The starting design is a 125-residue nanobody that sits against a helical face of a thiamine-binding protein domain-containing protein from Synergistales, mainly through CDR2 and CDR3. Every structure and every effect on binding described here is computed, not measured.

Target sequence: MPVRPSGCRRKRVKQGRREEKIPERERGIPVCSLEKTMTCELSFLPIQAEDYSSEVKKVLSMIKNSGLEHIVGDMSTTVRGDPQTVWSLVEAIYDSMFTQCRFVLDIRVSNVCGCN

Starting nanobody: DVQLVESGGGLVNPGGSLRLSCAASGRSVSTLNTGWFRQAPGKEREFVVAITSTGIITDAVSLEGRFTISRDNAKNTVYLQINSLRPEDTAVYYCASDLRDSALGLRDPDSYDYWGQGTLVTVSS

Numbering runs sequentially along each chain. In CDR2, T54 hydrogen-bonds to target S88, I56 nestles among target S66, T85, S88 and L89, and D59 forms a salt bridge with target K58. In CDR3, S102, A103 and L104 gather around target E91, while R107 pairs with target D95. Each round makes replacements in the parent, the best design so far.

## Round 1

What does S53W/L104F do? The modelled interface deteriorates sharply. In the parent, S53 in CDR2 grazes target Q84 and L104 in CDR3 rests on target E91. The variant, with aromatic rings at both sites, has no reliable pose, so its contacts cannot explain the loss.

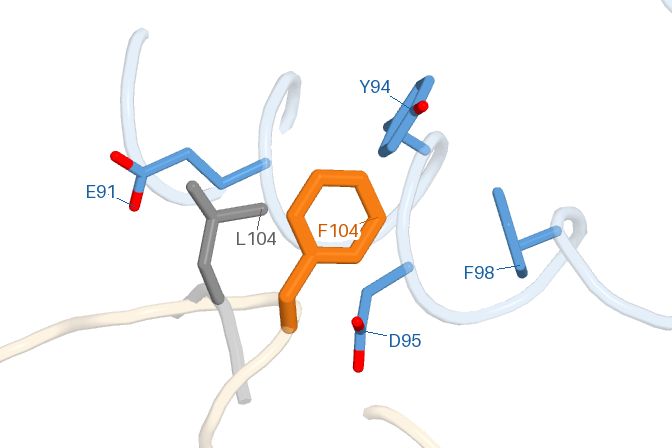
L104F is overlaid on the parent's pose near target E91, Y94, D95 and F98, with the old side chain gray, the new orange and the target blue. The close-ups each come from a single predicted structure, whose polar contacts are dashed; a bond that most other predictions lack is treated as absent in the text.

## Round 2

How does A103P/L106I in CDR3 fare? It is predicted to be very harmful. The backbone of A103 hydrogen-bonds to target E91, whereas L106 only brushes target D95. Proline lacks an amide hydrogen and restricts the loop, which may be why no convincing pose remains.

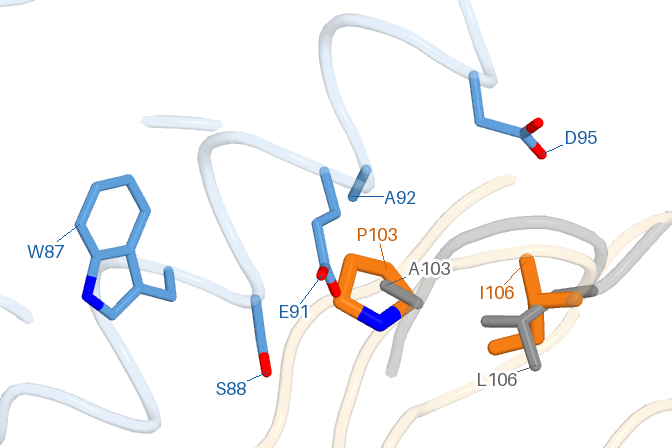
A103P/L106I is overlaid on the parent's pose near target S88, E91, A92 and D95.

## Round 3

What about T54N/P109E? It is predicted to be neutral, and the parent stays. Asparagine, polar like threonine, keeps the hydrogen bond to target S88 and the contact with T85, but loses target Q84. Position 109 in CDR3 makes no lasting contact before or after. Elsewhere, R107 loses its salt bridge to target D95.

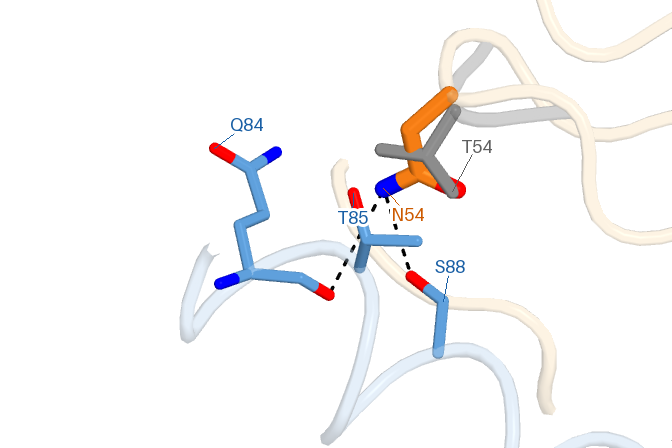
T54N is shown with target Q84, T85 and S88.

## Round 4

Does T54N/T58L in CDR2 change anything? The pair is predicted to be harmless but brings no gain, and is not kept. N54 again bonds to target S88. L58 leans on target A92, which threonine hardly reaches, while binder A103 loses its packing against target S88.

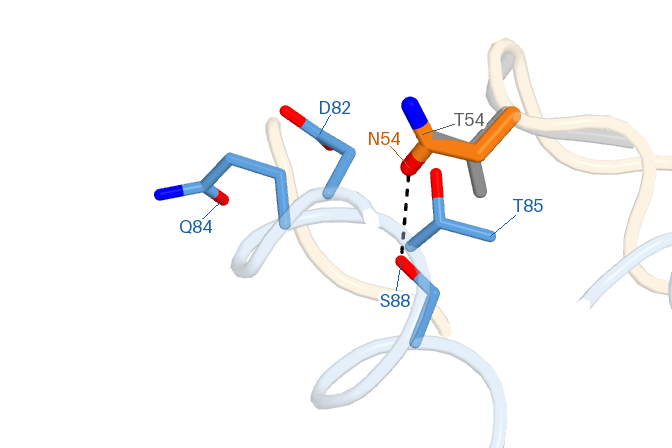
T54N is shown with target D82, Q84, T85 and S88.

## Round 5

What comes of T52H/T54S/L104A? The calculation strongly disfavors it and finds no dependable pose. T52 in CDR2 skims target S88, T54 lies against target Q84 and T85, and L104 covers target E91. Trimming the latter two may remove useful packing, though the larger histidine could also matter.

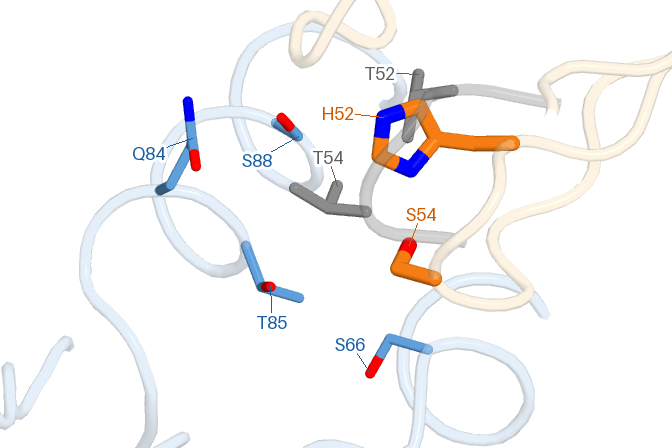
T52H/T54S is shown with target S66, Q84, T85 and S88.

## Round 6

And D59H/A103K? It is expected to hurt badly, and the pose becomes uncertain. Histidine removes the negative charge that pairs with target K58. Lysine puts a long chain where alanine fits against target S88, E91 and A92, so crowding may outweigh any attraction to the glutamate.

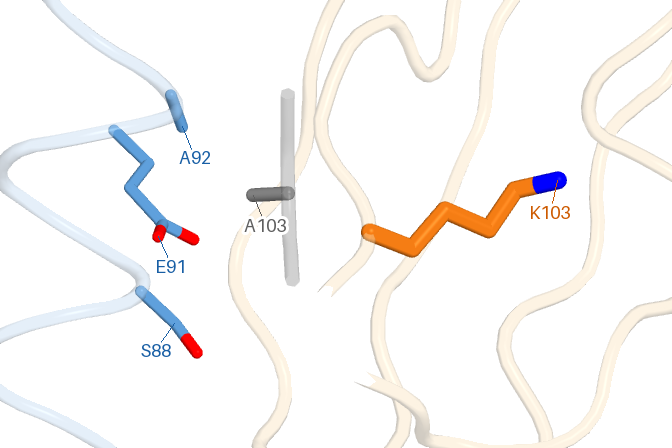
A103K is overlaid on the parent's pose near target S88, E91 and A92.

## Round 7

How does CDR2 take T54Q/I56H? The modelled interface deteriorates severely, leaving no trustworthy pose. A polar ring probably suits the site around target L89 less well than the branched hydrocarbon of I56. Glutamine may also be too long to reproduce the bond from T54 to target S88.

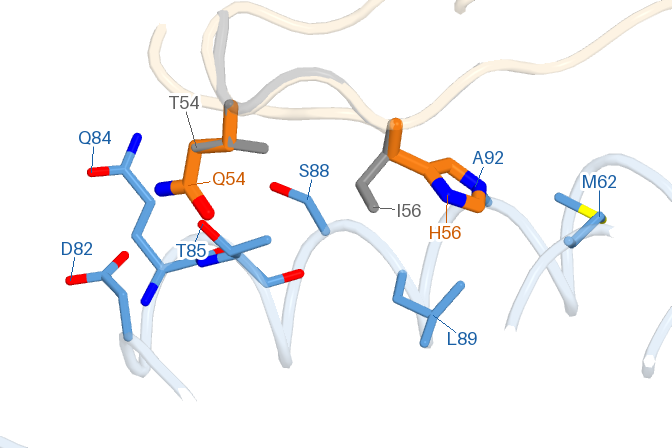
T54Q/I56H is overlaid on the parent's pose near target Q84, T85, S88 and L89.

## Round 8

What is the effect of D101V/L106F in CDR3? It is predicted to be deleterious. D101 and L106 have only glancing contact with target Q84 and D95, respectively. The variant cannot be placed reliably, and such faint contacts do not say why.

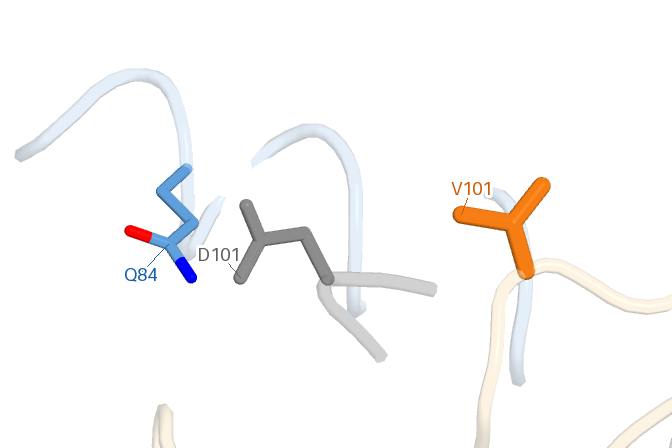
D101V is overlaid on the parent's pose near target Q84.

## Round 9

Where does T54A/I57V/G105K lead? It is heavily disfavored by the calculation, with no settled pose. Alanine lacks the hydroxyl that T54 offers target S88. I57 in CDR2 only brushes target M62, as G105 in CDR3 does target D95, but glycine may permit a loop shape that lysine resists.

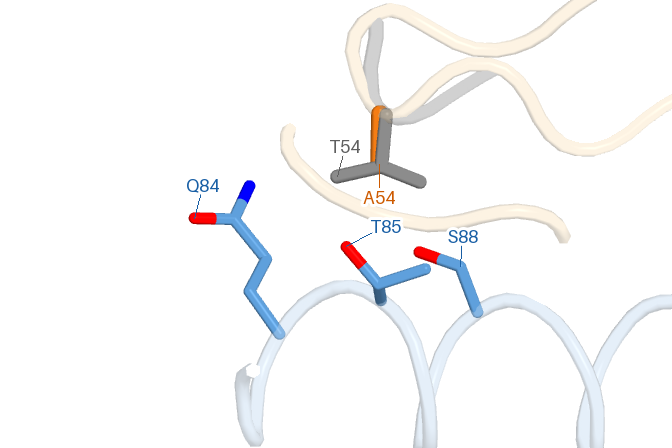
T54A is shown with target Q84, T85 and S88.

## Round 10

What happens with D59Y/A103D/R107N? The set is predicted to be highly deleterious, and no clear pose emerges. It removes the binder charges that pair with target K58 and D95. It also puts an acid where alanine meets target E91, which plausibly adds repulsion.

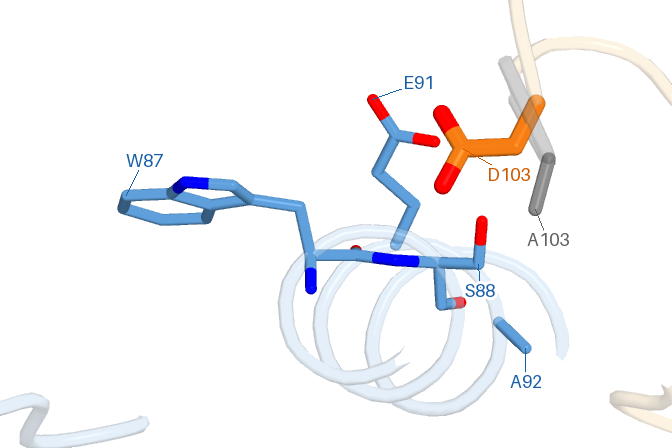
A103D is overlaid on the parent's pose near target W87, S88, E91 and A92.

## Round 11

How does S53W/T58I in CDR2 compare? The modelled interface improves, and this becomes the parent. Marginal contacts turn into packing, with W53 against target Q84 and I58 against target A92, although R107 loses its salt bridge to target D95. The added nonpolar surface probably fills space along the helix, but neither replacement can be credited alone.

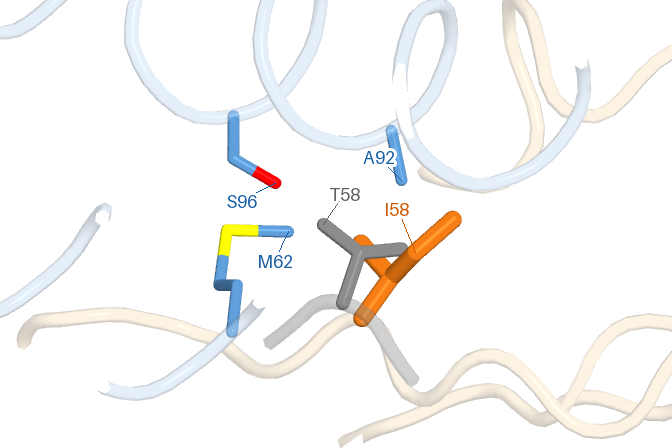
T58I is shown with target M62, A92 and S96.

## Round 12

What does D98N/L104F do in CDR3? It is predicted to be beneficial, and both replacements are carried forward. Leucine lies only on target E91, whereas the phenylalanine ring spreads across target E91, Y94 and D95. Position 98 has no persistent contact either way, though it might influence the loop. W53 and F104, disfavored together in round 1, now coexist, suggesting that their value depends on I58, N98 or both.

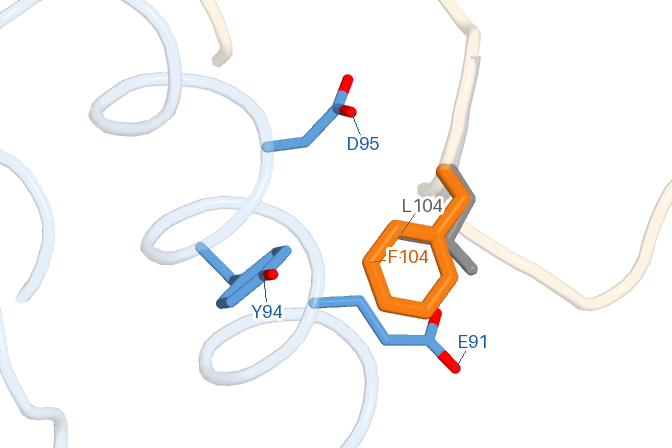
L104F is shown near target E91, Y94 and D95, with the old binder overlaid on the new pose.

## Round 13

What follows from I56N/I57M/I58H in CDR2? It is expected to hurt greatly, and the binder has no reliable placement. All three isoleucines go, including those resting on target L89 and A92. Polar side chains at 56 and 58 are probably a poor match for this hydrophobic patch.

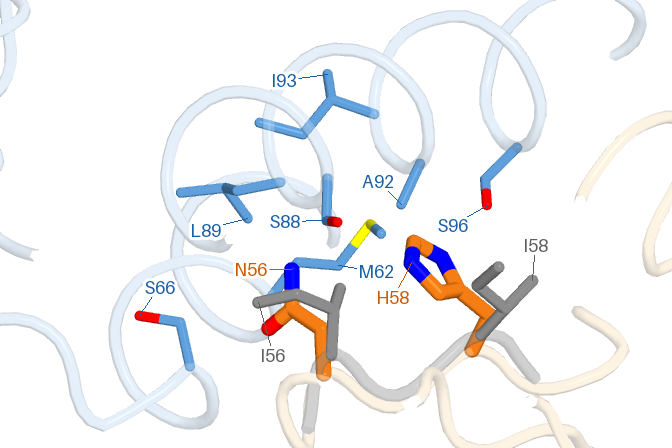
I56N/I58H is overlaid on the parent's pose near target M62, S66, L89 and A92.

## Round 14

How about T54N/S102T? The calculation disfavors it strongly and gives no firm pose. In the parent, T54 bonds to target S88 and S102 to target E91. Since T54N is tolerated in rounds 3 and 4, suspicion falls on the extra methyl at 102, although the parent has changed too.

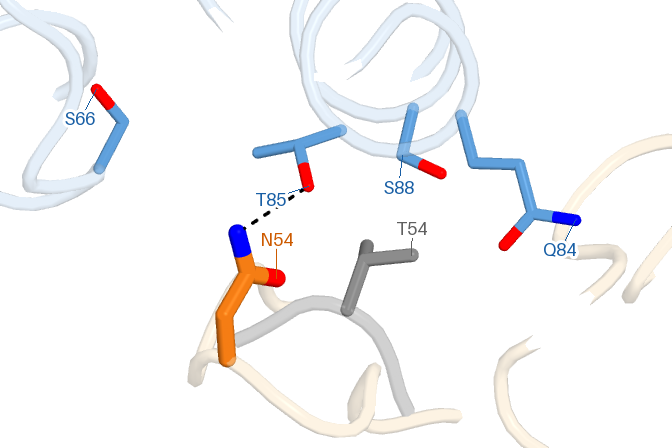
T54N is shown with target S66, Q84, T85 and S88.

## Round 15

What results from I56M/I58M/G105N? It is predicted to be very harmful, with the pose left in doubt. Methionine is hydrophobic, but its flexible chain may not fit target L89 and A92 as isoleucine does. The backbone of G105 now hydrogen-bonds to target D95, which asparagine could disturb.

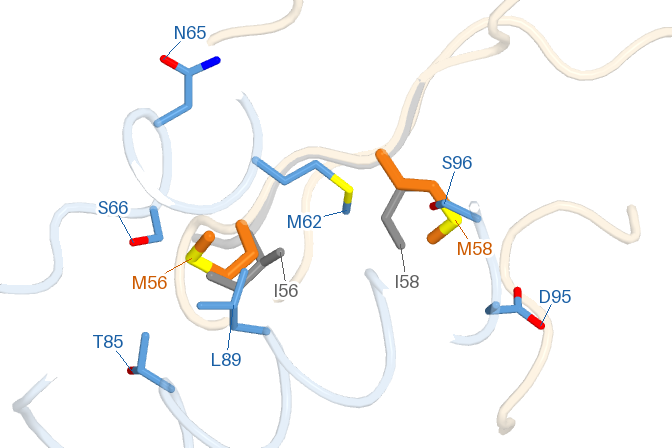
I56M/I58M is overlaid on the parent's pose near target M62, S66, T85 and L89.

## Round 16

How does I58Y/D101Y/L106Y turn out? The modelled interface deteriorates drastically, and no credible pose is found. Tyrosine may be too large for the place I58 occupies on target A92. D101 and L106 scarcely reach the target, so their contacts explain little.

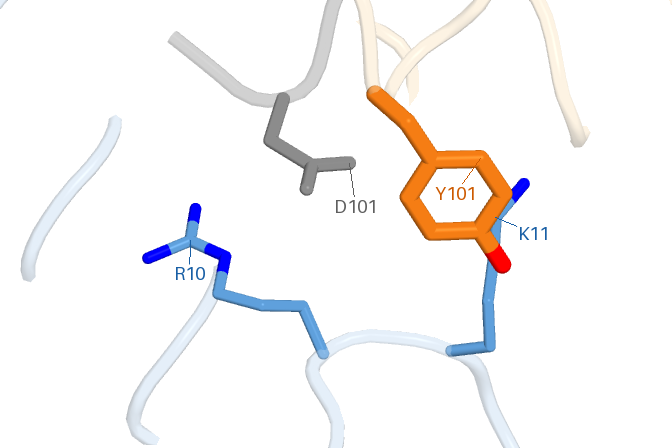
D101Y is overlaid on the parent's pose near target R10 and K11.

## Round 17

What of T54S/A103K/R107H? It too is predicted to be highly deleterious, without a dependable pose. Serine drops a methyl beside target Q84 and T85, and histidine replaces the arginine lying on target S96. As in round 6, lysine may overfill the space A103 takes by target S88 and A92.

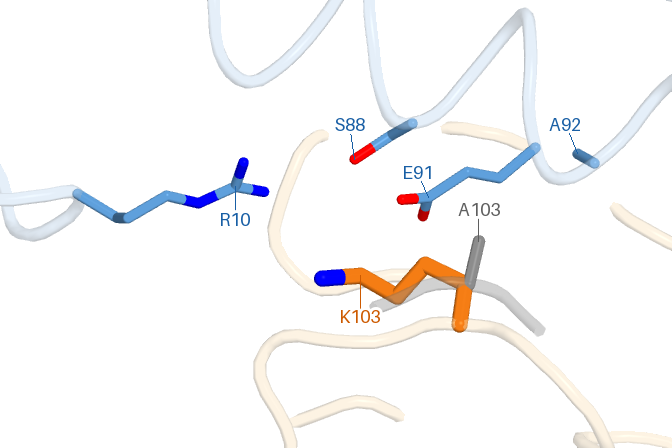
A103K is overlaid on the parent's pose near target R10, S88, E91 and A92.

## Round 18

How does CDR3 respond to R107D/D108K/S111T? The set is expected to help greatly, and all three replacements are kept. The contacts do not explain this. R107 rests on target S96, whereas D107 sits near the like charge of target D95, normally an unfavorable arrangement. Positions 108 and 111 make no sustained contact before or after, so an effect on loop shape is only a guess.

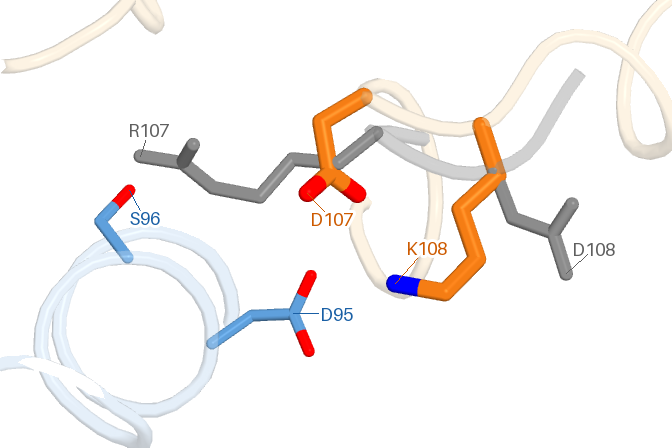
R107D/D108K is shown with target D95 and S96.

## The resulting design

The best design overall carries S53W/T58I/D98N/L104F/R107D/D108K/S111T. The calculation strongly favors it over the start, and its interface is predicted with confidence.

Final nanobody: DVQLVESGGGLVNPGGSLRLSCAASGRSVSTLNTGWFRQAPGKEREFVVAITWTGIIIDAVSLEGRFTISRDNAKNTVYLQINSLRPEDTAVYYCASNLRDSAFGLDKPDTYDYWGQGTLVTVSS

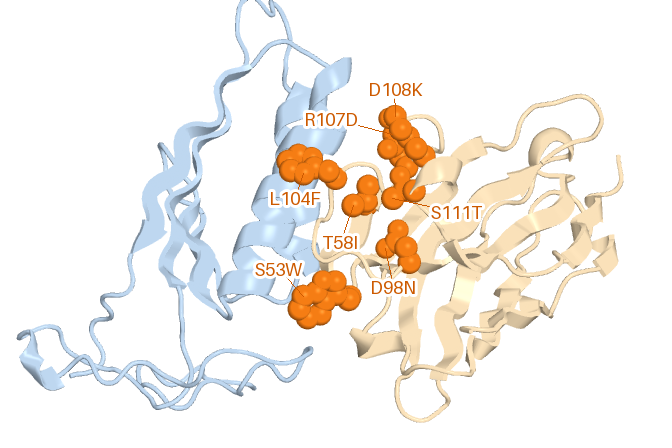
The final complex shows the target in pale blue and the binder in pale orange, with side chains that differ from the start as orange spheres.

What does this target want from a binder? In CDR2, the predictions favor branched hydrophobic residues at 56 and 58 against target L89 and A92, tryptophan at 53 on target Q84, a compact hydrogen-bonding residue at 54 for target S88, and an acid at 59 facing target K58. Framework V61 adds packing against target K58 and Q100.

In CDR3, they favor small residues at 102, 103 and 105, whose hydrogen bonds reach target E91 and D95, with phenylalanine at 104 lying across those same target residues. The salt bridge from binder position 107 appears dispensable.

The predictions disfavor sets that put polar residues or methionine at 56 and 58, place proline or a charge at 103, or enlarge 102 or 105. Every replacement comes with others, so these preferences are inferred, and the aromatic pair at 53 and 104 is favored only alongside further changes.